Redesigning a minibinder for the copper sensor CsoR

The target is the copper-sensing transcriptional repressor CsoR.

Target sequence: MTGRATAPQAETTPHPGESCHSHGPDHLCMPEEARRKAARRLAIARGHLESVRKSLEDPDVYCVDVLKQLKAVQGALQGAAGVVLRGHLESHVATAHERGDEQRIVDELMEVFKYT

Starting binder: SMQDIIFEVISPSFKEVDHLLRFLEIFVNGLVEYVEESGKSPRKKRIHRAIAKTILRRLEKARKMAKTGSQLAKVRRLANLARDAVA

Modelled complex:
């Protein structure tokens, strides 16, 4: 059924369960292990960022310390982005020839280069 | 960097040189199209060169995997196309 009794909505997205979901005809998903690892790294970075935000409530906070902590959070975010990219590519580049979708993988790589 | 991750992952992913060469051919075509559509900004030229560098590093791997003259000729053709695109 249209997943919902309703409007021709973007019915779309069902209760996902554990599986990867495509948002378009050909989008590939990252493996669950990589997704969980990236989420864990992001959760840690969020806690660190919140600590930095709270430190700014102290009128005596030293700005160089804040700047150093912000740089550390940025590094943690870059690490999480690396986990995401590596997981996606490791899962999908090796099997592209079997799926016949090398063009899609190349298009994704082109997008990564454009935004990095 | 993200470019380094792309290089590291693509390198070990292919066991058959013809599959790698097909992939790199599509990649070179994408680079050429992107260069033709791009303006002359220094940032875009830096991106073009990063893409070409990734392709050329992978073509060197393909050259070492190649077993036939036809495969080597394809490596040379694609390498020339990538270099010419960003010259």
């Amino acid at each position: 059924m249209t997943g919902r009794a309703t409007a021709p909505q973007a019915e779309t997205t069902p209760h996902p369960g554990e599986s990867c979901h495509s948002h378009g005809p050909d989008h590939l998903c990252m493996p669950e292990e990589a997704r969980r690892k990236a989420a864990r790294r992001l959760a840690i970075a969020r806690g660190h960022l919140e600590s930095v935000r709270k430190s700014l409530e102290d009128p005596d906070v030293y700005c160089v310390d804040v700047l150093k902590q912000l740089k550390a959070v940025q590094g943690a975010l870059q690490g999480a982005a690396g986990v995401v990219l590596r997981g996606h590519l490791e899962s999908h580049v090796a099997t592209a020839h079997e799926r016949g979708d090398e063009q899609r993988i190349v298009d994704e790589l082109m997008e990564v280069f454009k935004y990095t | 960097s993200m470019q380094d991750i792309i290089f590291e992952v693509i390198s070990p992913s292919f066991k058959e040189v013809d599959h790698l060469l097909r992939f790199l051919e599509i990649f070179v075509n994408g680079l050429v199209e992107y260069v033709e559509e791009s303006g002359k900004s220094p940032r875009k030229k830096r991106i073009h060169r990063a893409i070409a560098k990734t392709i050329l590093r992978r073509l060197e791997k393909a050259r070492k995997m190649a077993k036939t003259g036809s495969q080597l000729a394809k490596v040379r053709r694609l390498a020339n196309l990538a270099r010419d695109a960003v010259a």

Every structure and effect described here is a model's prediction, plausible but untested by experiment.

The first variant is Gln3Arg/Pro12Lys/Ile26Leu. In the binder's first helix, Gln3 rests on target Phe113 and Pro12 makes no lasting contact; in its second, Ile26 meets target Glu102, Gln103 and Val106. With these changes, affinity is predicted to rise, and this becomes the working design. Arg3 adds hydrogen bonds to the backbone of target Phe113 and Thr116, Lys12 forms a salt bridge with target Glu90 despite the like-charged Arg86 nearby, and Leu26 keeps the old partners. The polar links may help, but no single change can take the credit.

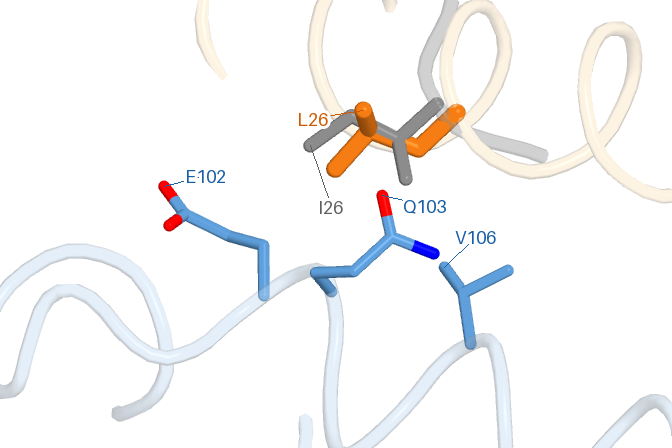
Ile26Leu beside target Glu102, Gln103 and Val106, with the old side chain gray, the new one orange and target residues blue. The close-ups each come from a single predicted structure, whose polar contacts are dashed; the text goes by what most predictions agree on, which may be fewer bonds.

Phe23Val replaces a second-helix ring that touches target Val93, Glu102, Ile105, Val106 and Leu109. The variant falls far behind the working design in the model. Valine only grazes target Val106 and is probably too short to cover this largely hydrophobic patch.

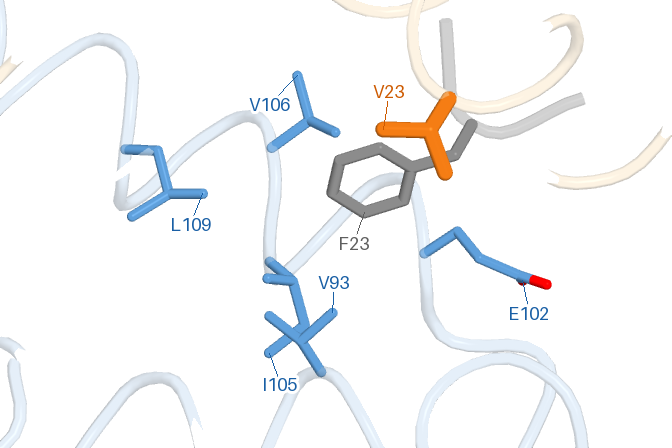
Phe23Val with target Val93, Glu102, Ile105, Val106 and Leu109.

Ala66Pro alters a binder loop residue with no stable hold on the target. The affinity prediction points up, and the change is kept. Proline makes no contact either, though binder Ile6 now reaches target Leu89, binder Phe7 reaches target Phe113, and the Lys12 salt bridge disappears. A stiffer loop might help, but the contacts offer no direct explanation.

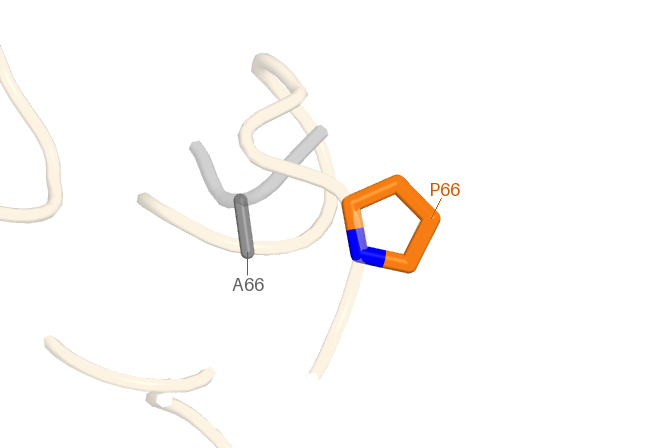
Ala66Pro, with the old binder laid onto the new pose and no target residue close enough to draw.

Phe27Trp enlarges a second-helix ring lying against target Leu109, Met110 and Phe113. Should the binder carry it, affinity is expected to fall sharply. Tryptophan keeps all three partners, but binder Arg3 loses its hydrogen bonds to target Phe113 and Thr116. The extra bulk may disturb the fit around them.

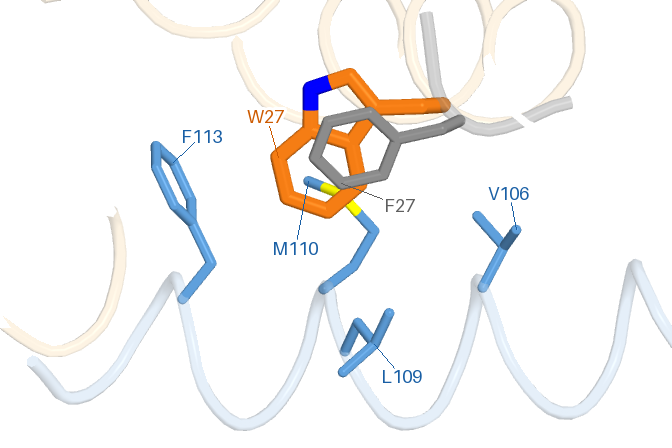
Phe27Trp with target Val106, Leu109, Met110 and Phe113.

Phe27Ile puts a smaller, branched side chain on that same surface. This binder is predicted to underperform the working design. Isoleucine touches target Val106 and Leu109 but misses Met110 and Phe113, and binder Arg3 again loses backbone hydrogen bonds. Phenylalanine seems to have the right size and shape here.

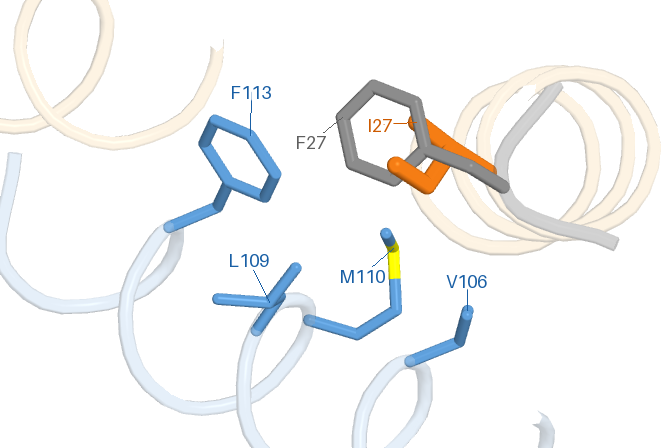
Phe27Ile with target Val106, Leu109, Met110 and Phe113.

Phe27Ile/Arg58Asp pairs that change with a charge reversal in the third helix, where Arg58 has no regular target partner. Computed affinity comes out lower than the working design's. Ile27 reaches only target Val106 and Asp58 makes no contact, so the missing ring remains the likely cause.

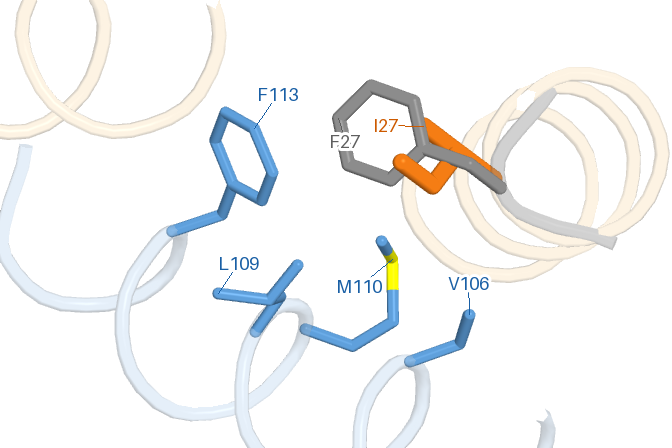
Phe27Ile, from the paired variant, with target Val106, Leu109, Met110 and Phe113.

Arg3Val replaces the arginine that leans on and hydrogen bonds to target Phe113 and Thr116. With valine here, affinity is predicted to drop steeply. It still touches target Phe113, but its side chain cannot form hydrogen bonds. This suggests that arginine's reach and donor groups matter at the target's C-terminal end.

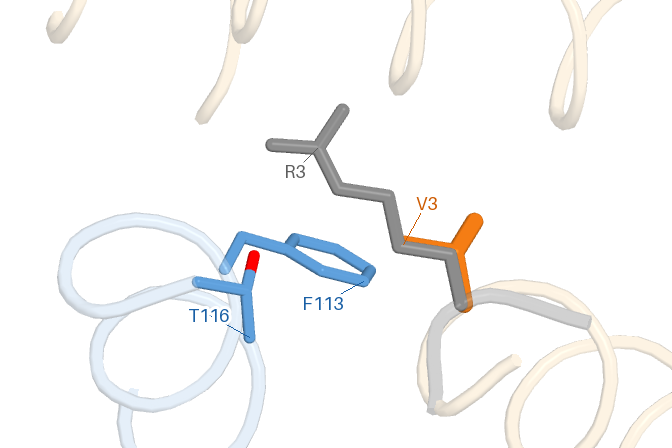
Arg3Val with target Phe113 and Thr116.

His19Asn changes a second-helix residue resting on target His97. The variant performs like the working design in the model and is not adopted. Asparagine keeps the contact and adds a hydrogen bond, while binder Arg3 loses one to the backbone of target Thr116. Gains and losses may cancel.

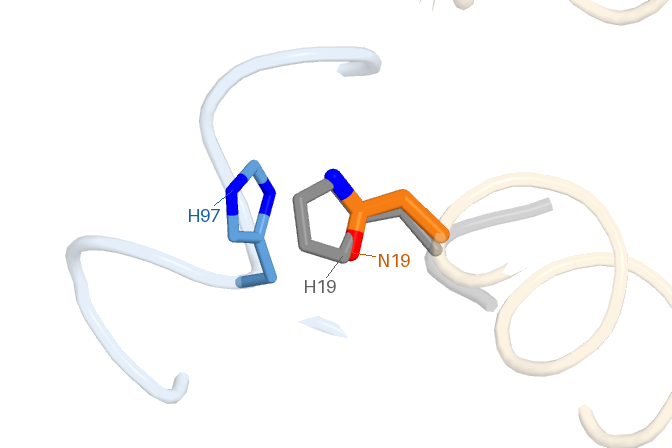
His19Asn with target His97.

Leu72Phe/Asn80Asp changes two fourth-helix residues, neither in steady contact with the target. Predicted affinity goes up, and both changes enter the working design. The new residues also stay off the target. Elsewhere, binder Met2, Ser13 and Phe27 pick up target Gly82, Val93 and Val106 respectively, while other contacts fade. Any benefit appears indirect and cannot be assigned to either change.

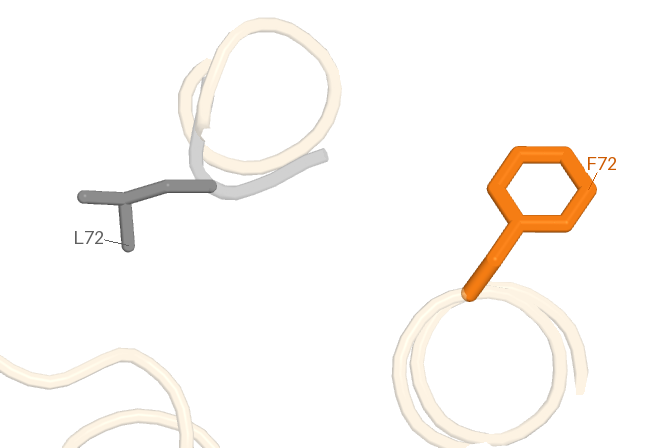
Leu72Phe, with the old binder laid onto the new pose and no target residue close enough to draw.

Ile6Val/His19Gln alters first-helix Ile6, which sits against target Leu109, Val112 and Phe113, and His19, the partner of target His97. Should the binder carry both, affinity is expected to fall. Val6 no longer reaches target Val112, while Gln19 hydrogen bonds to target His97. Since a similar amide at position 19 was neutral, the shortened Ile6 is the likelier cause.

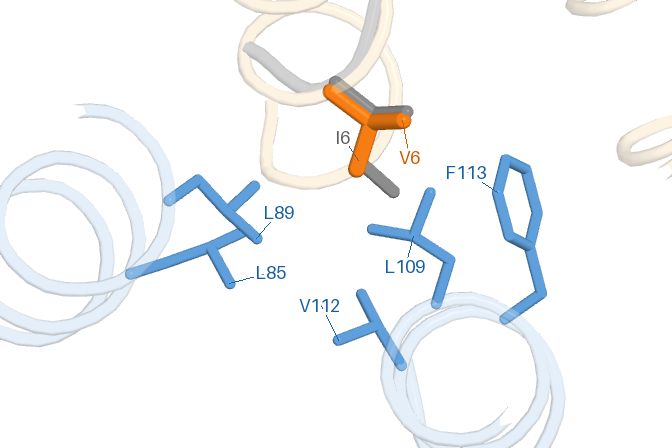
Ile6Val with target Leu85, Leu89, Leu109, Val112 and Phe113.

Arg43Tyr replaces a third-helix arginine that hydrogen bonds to the backbone of target Lys114. This binder is predicted to match the working design, which stays as it is. Tyrosine finds no lasting partner, so that hydrogen bond probably contributes little.

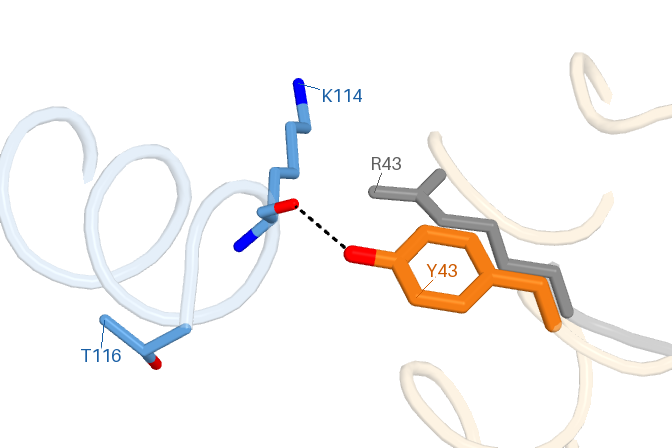
Arg43Tyr with target Lys114 and Thr116.

Lys12Met/Phe23Tyr/Leu26Lys changes the lysine now paired again with target Glu90, the ring on the patch around target Ile105, and the leucine beside target Val106. The affinity prediction points sharply down. The model cannot place this binder reliably, so its contacts are unknown. Adding a hydroxyl and a charge near hydrophobic surface could be costly, as could losing the salt bridge.

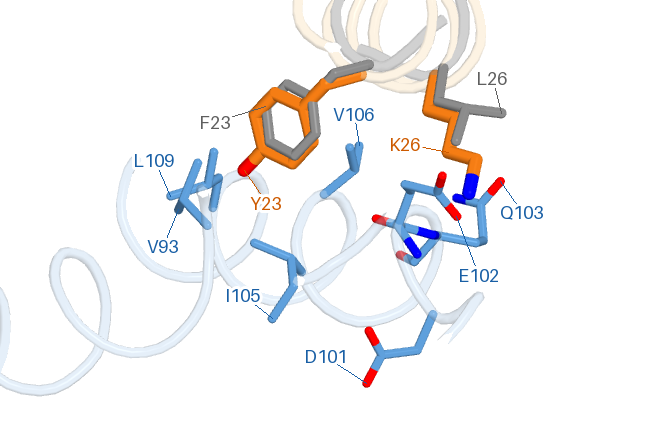
Phe23Tyr and Leu26Lys laid onto the earlier design's pose, with target Val93, Glu102, Gln103, Ile105, Val106 and Leu109.

Ile5Leu/Leu26Thr/Arg43Met involves first-helix Ile5, which lies on target Gly82, Leu85 and Arg86, along with Leu26 by target Val106 and Arg43 by target Lys114. With these changes, affinity is predicted to fall. Leu5 and Thr26 keep their partners, Met43 loses the hydrogen bond, and binder Arg22 gains a salt bridge to target Glu102. As Arg43 looked dispensable, a poorer fit at position 5 or 26 is plausible, though the contacts don't show one.

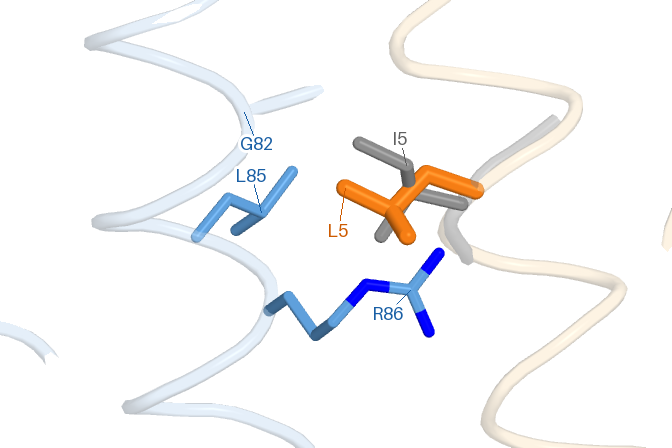
Ile5Leu with target Gly82, Leu85 and Arg86.

Arg3Glu/Leu26Ile reverses the charge facing target Phe113 and Thr116 and restores the original residue beside target Glu102, Gln103 and Val106. The variant trails the working design in the model. Ile26 keeps those neighbors, while Glu3 touches target Phe113 without hydrogen bonding. A carboxylate cannot donate to backbone carbonyls, which fits the Arg3Val result, although Ile26 may contribute too.

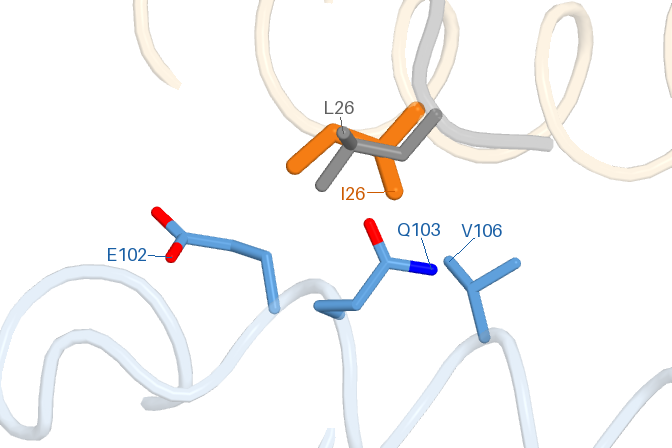
Leu26Ile with target Glu102, Gln103 and Val106.

Val9Tyr changes a first-helix residue nestled against target Leu89, Glu90 and Val93. Computed affinity comes out far lower. Tyrosine keeps only target Leu89, and binder Met2, Arg3 and Ser13 each lose a contact. The ring is probably too large for the space and unsettles the helix.

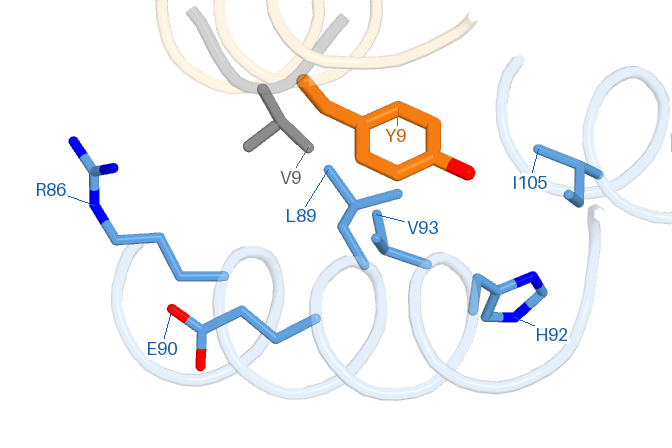
Val9Tyr with target Arg86, Leu89, Glu90, His92, Val93 and Ile105.

Lys12Ser/Ile51Arg/Arg58Asp replaces the partner of target Glu90, a third-helix isoleucine on target Met110 and Phe113, and the noncontacting Arg58. Should the binder carry all three, affinity is expected to decline. None of the new residues holds on to the target, though binder Leu31 now touches target Met110 and Phe113. The lost packing and the lost salt bridge could each play a part.

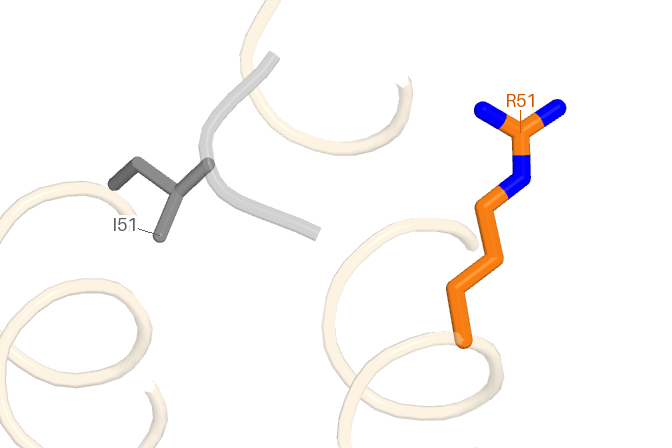
Ile51Arg, with the old binder laid onto the new pose and no target residue close enough to draw.

Ile51Thr changes only the isoleucine on target Met110 and Phe113. This binder is predicted to fall well short of the working design. Threonine touches both, but binder Ile47 and Ala50 lose target Phe113. The site seems to prefer a sizable nonpolar residue; arginine may have cost less because Leu31 filled in or the accompanying changes compensated.

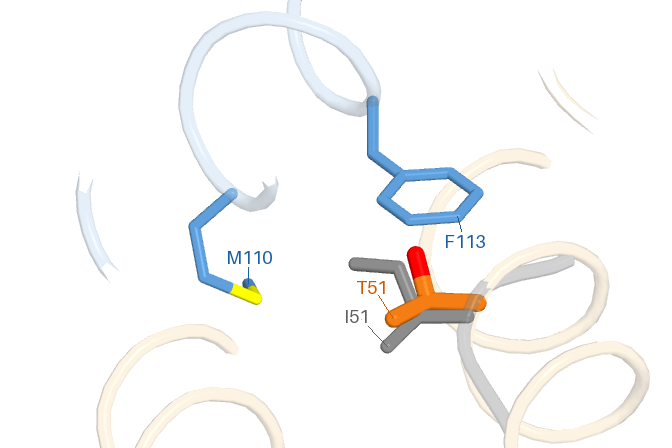
Ile51Thr with target Met110 and Phe113.

Ile5Thr/Phe14Glu/Arg43Val replaces Ile5 by target Gly82, Leu85 and Arg86, loop residue Phe14 on target Val93, and Arg43 by target Lys114. The affinity prediction is down by a wide margin. Thr5 loses target Gly82, Glu14 only brushes target Val93 and His97, and Val43 makes no contact. Making two hydrophobic contacts polar is the likely problem, though their shares cannot be separated.

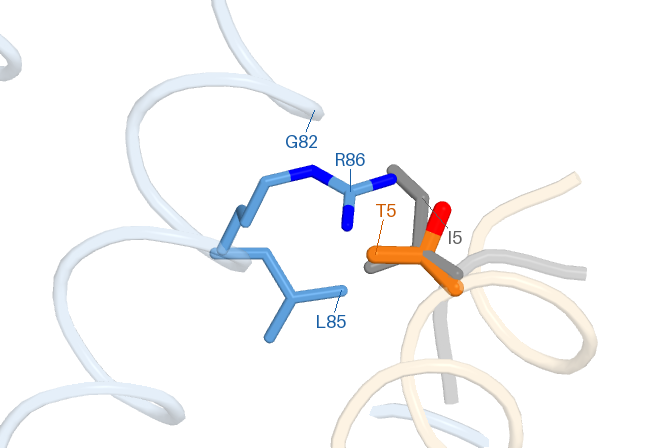
Ile5Thr with target Gly82, Leu85 and Arg86.

Tyr34Asn shrinks a second-helix residue lying on target Met110 and Lys114. With this change, affinity is predicted to hold steady, and the working design stands. Asparagine keeps only target Met110, and binder Met2 loses several contacts, suggesting some slack at both positions.

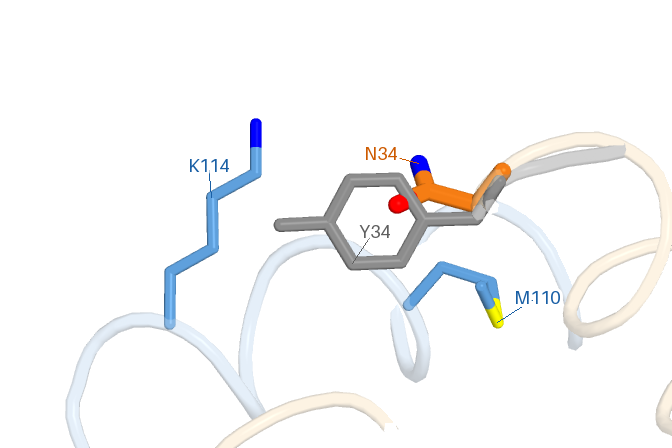
Tyr34Asn with target Met110 and Lys114.

The best design overall carries Gln3Arg/Pro12Lys/Ile26Leu/Ala66Pro/Leu72Phe/Asn80Asp. It is predicted to bind far better than the starting binder, with a confidently modelled interface.

Final binder: SMRDIIFEVISKSFKEVDHLLRFLELFVNGLVEYVEESGKSPRKKRIHRAIAKTILRRLEKARKMPKTGSQFAKVRRLADLARDAVA

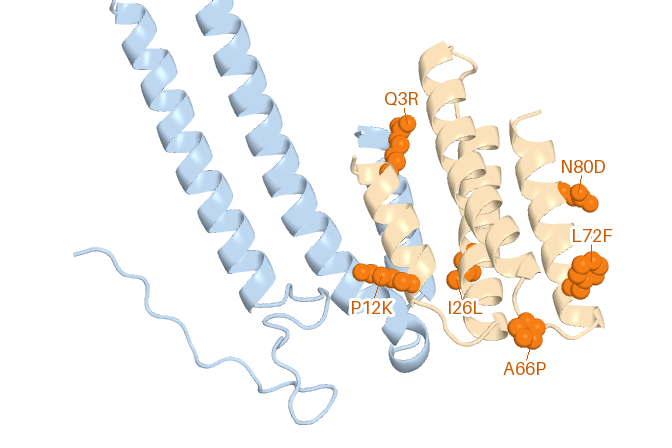
The final complex, with the target pale blue, the binder pale orange and side chains that differ from the start shown as orange spheres.

For CsoR, the predictions favor closely fitted hydrophobic side chains. The clearest binder preferences are phenylalanine at 23, across target Val93, Ile105, Val106 and Leu109; phenylalanine at 27 and isoleucine at 51, on target Met110 and Phe113; and a compact valine at 9, against target Leu89. Evidence from combined changes also supports keeping Ile5, Ile6, Phe14 and Leu26.

Among polar residues, the predictions favor a long hydrogen bond donor at binder position 3, with arginine reaching target Phe113 and Thr116. Lys12 beside target Glu90 may help but is never tested alone. Binder positions 19, 34 and 43 each tolerate a replacement, and Pro66 and the Phe72/Asp80 pair appear to help from outside the interface. The changes to avoid are shrinking the central hydrophobic residues or making them polar, forcing larger rings into positions 9 and 27, and removing the donor at position 3.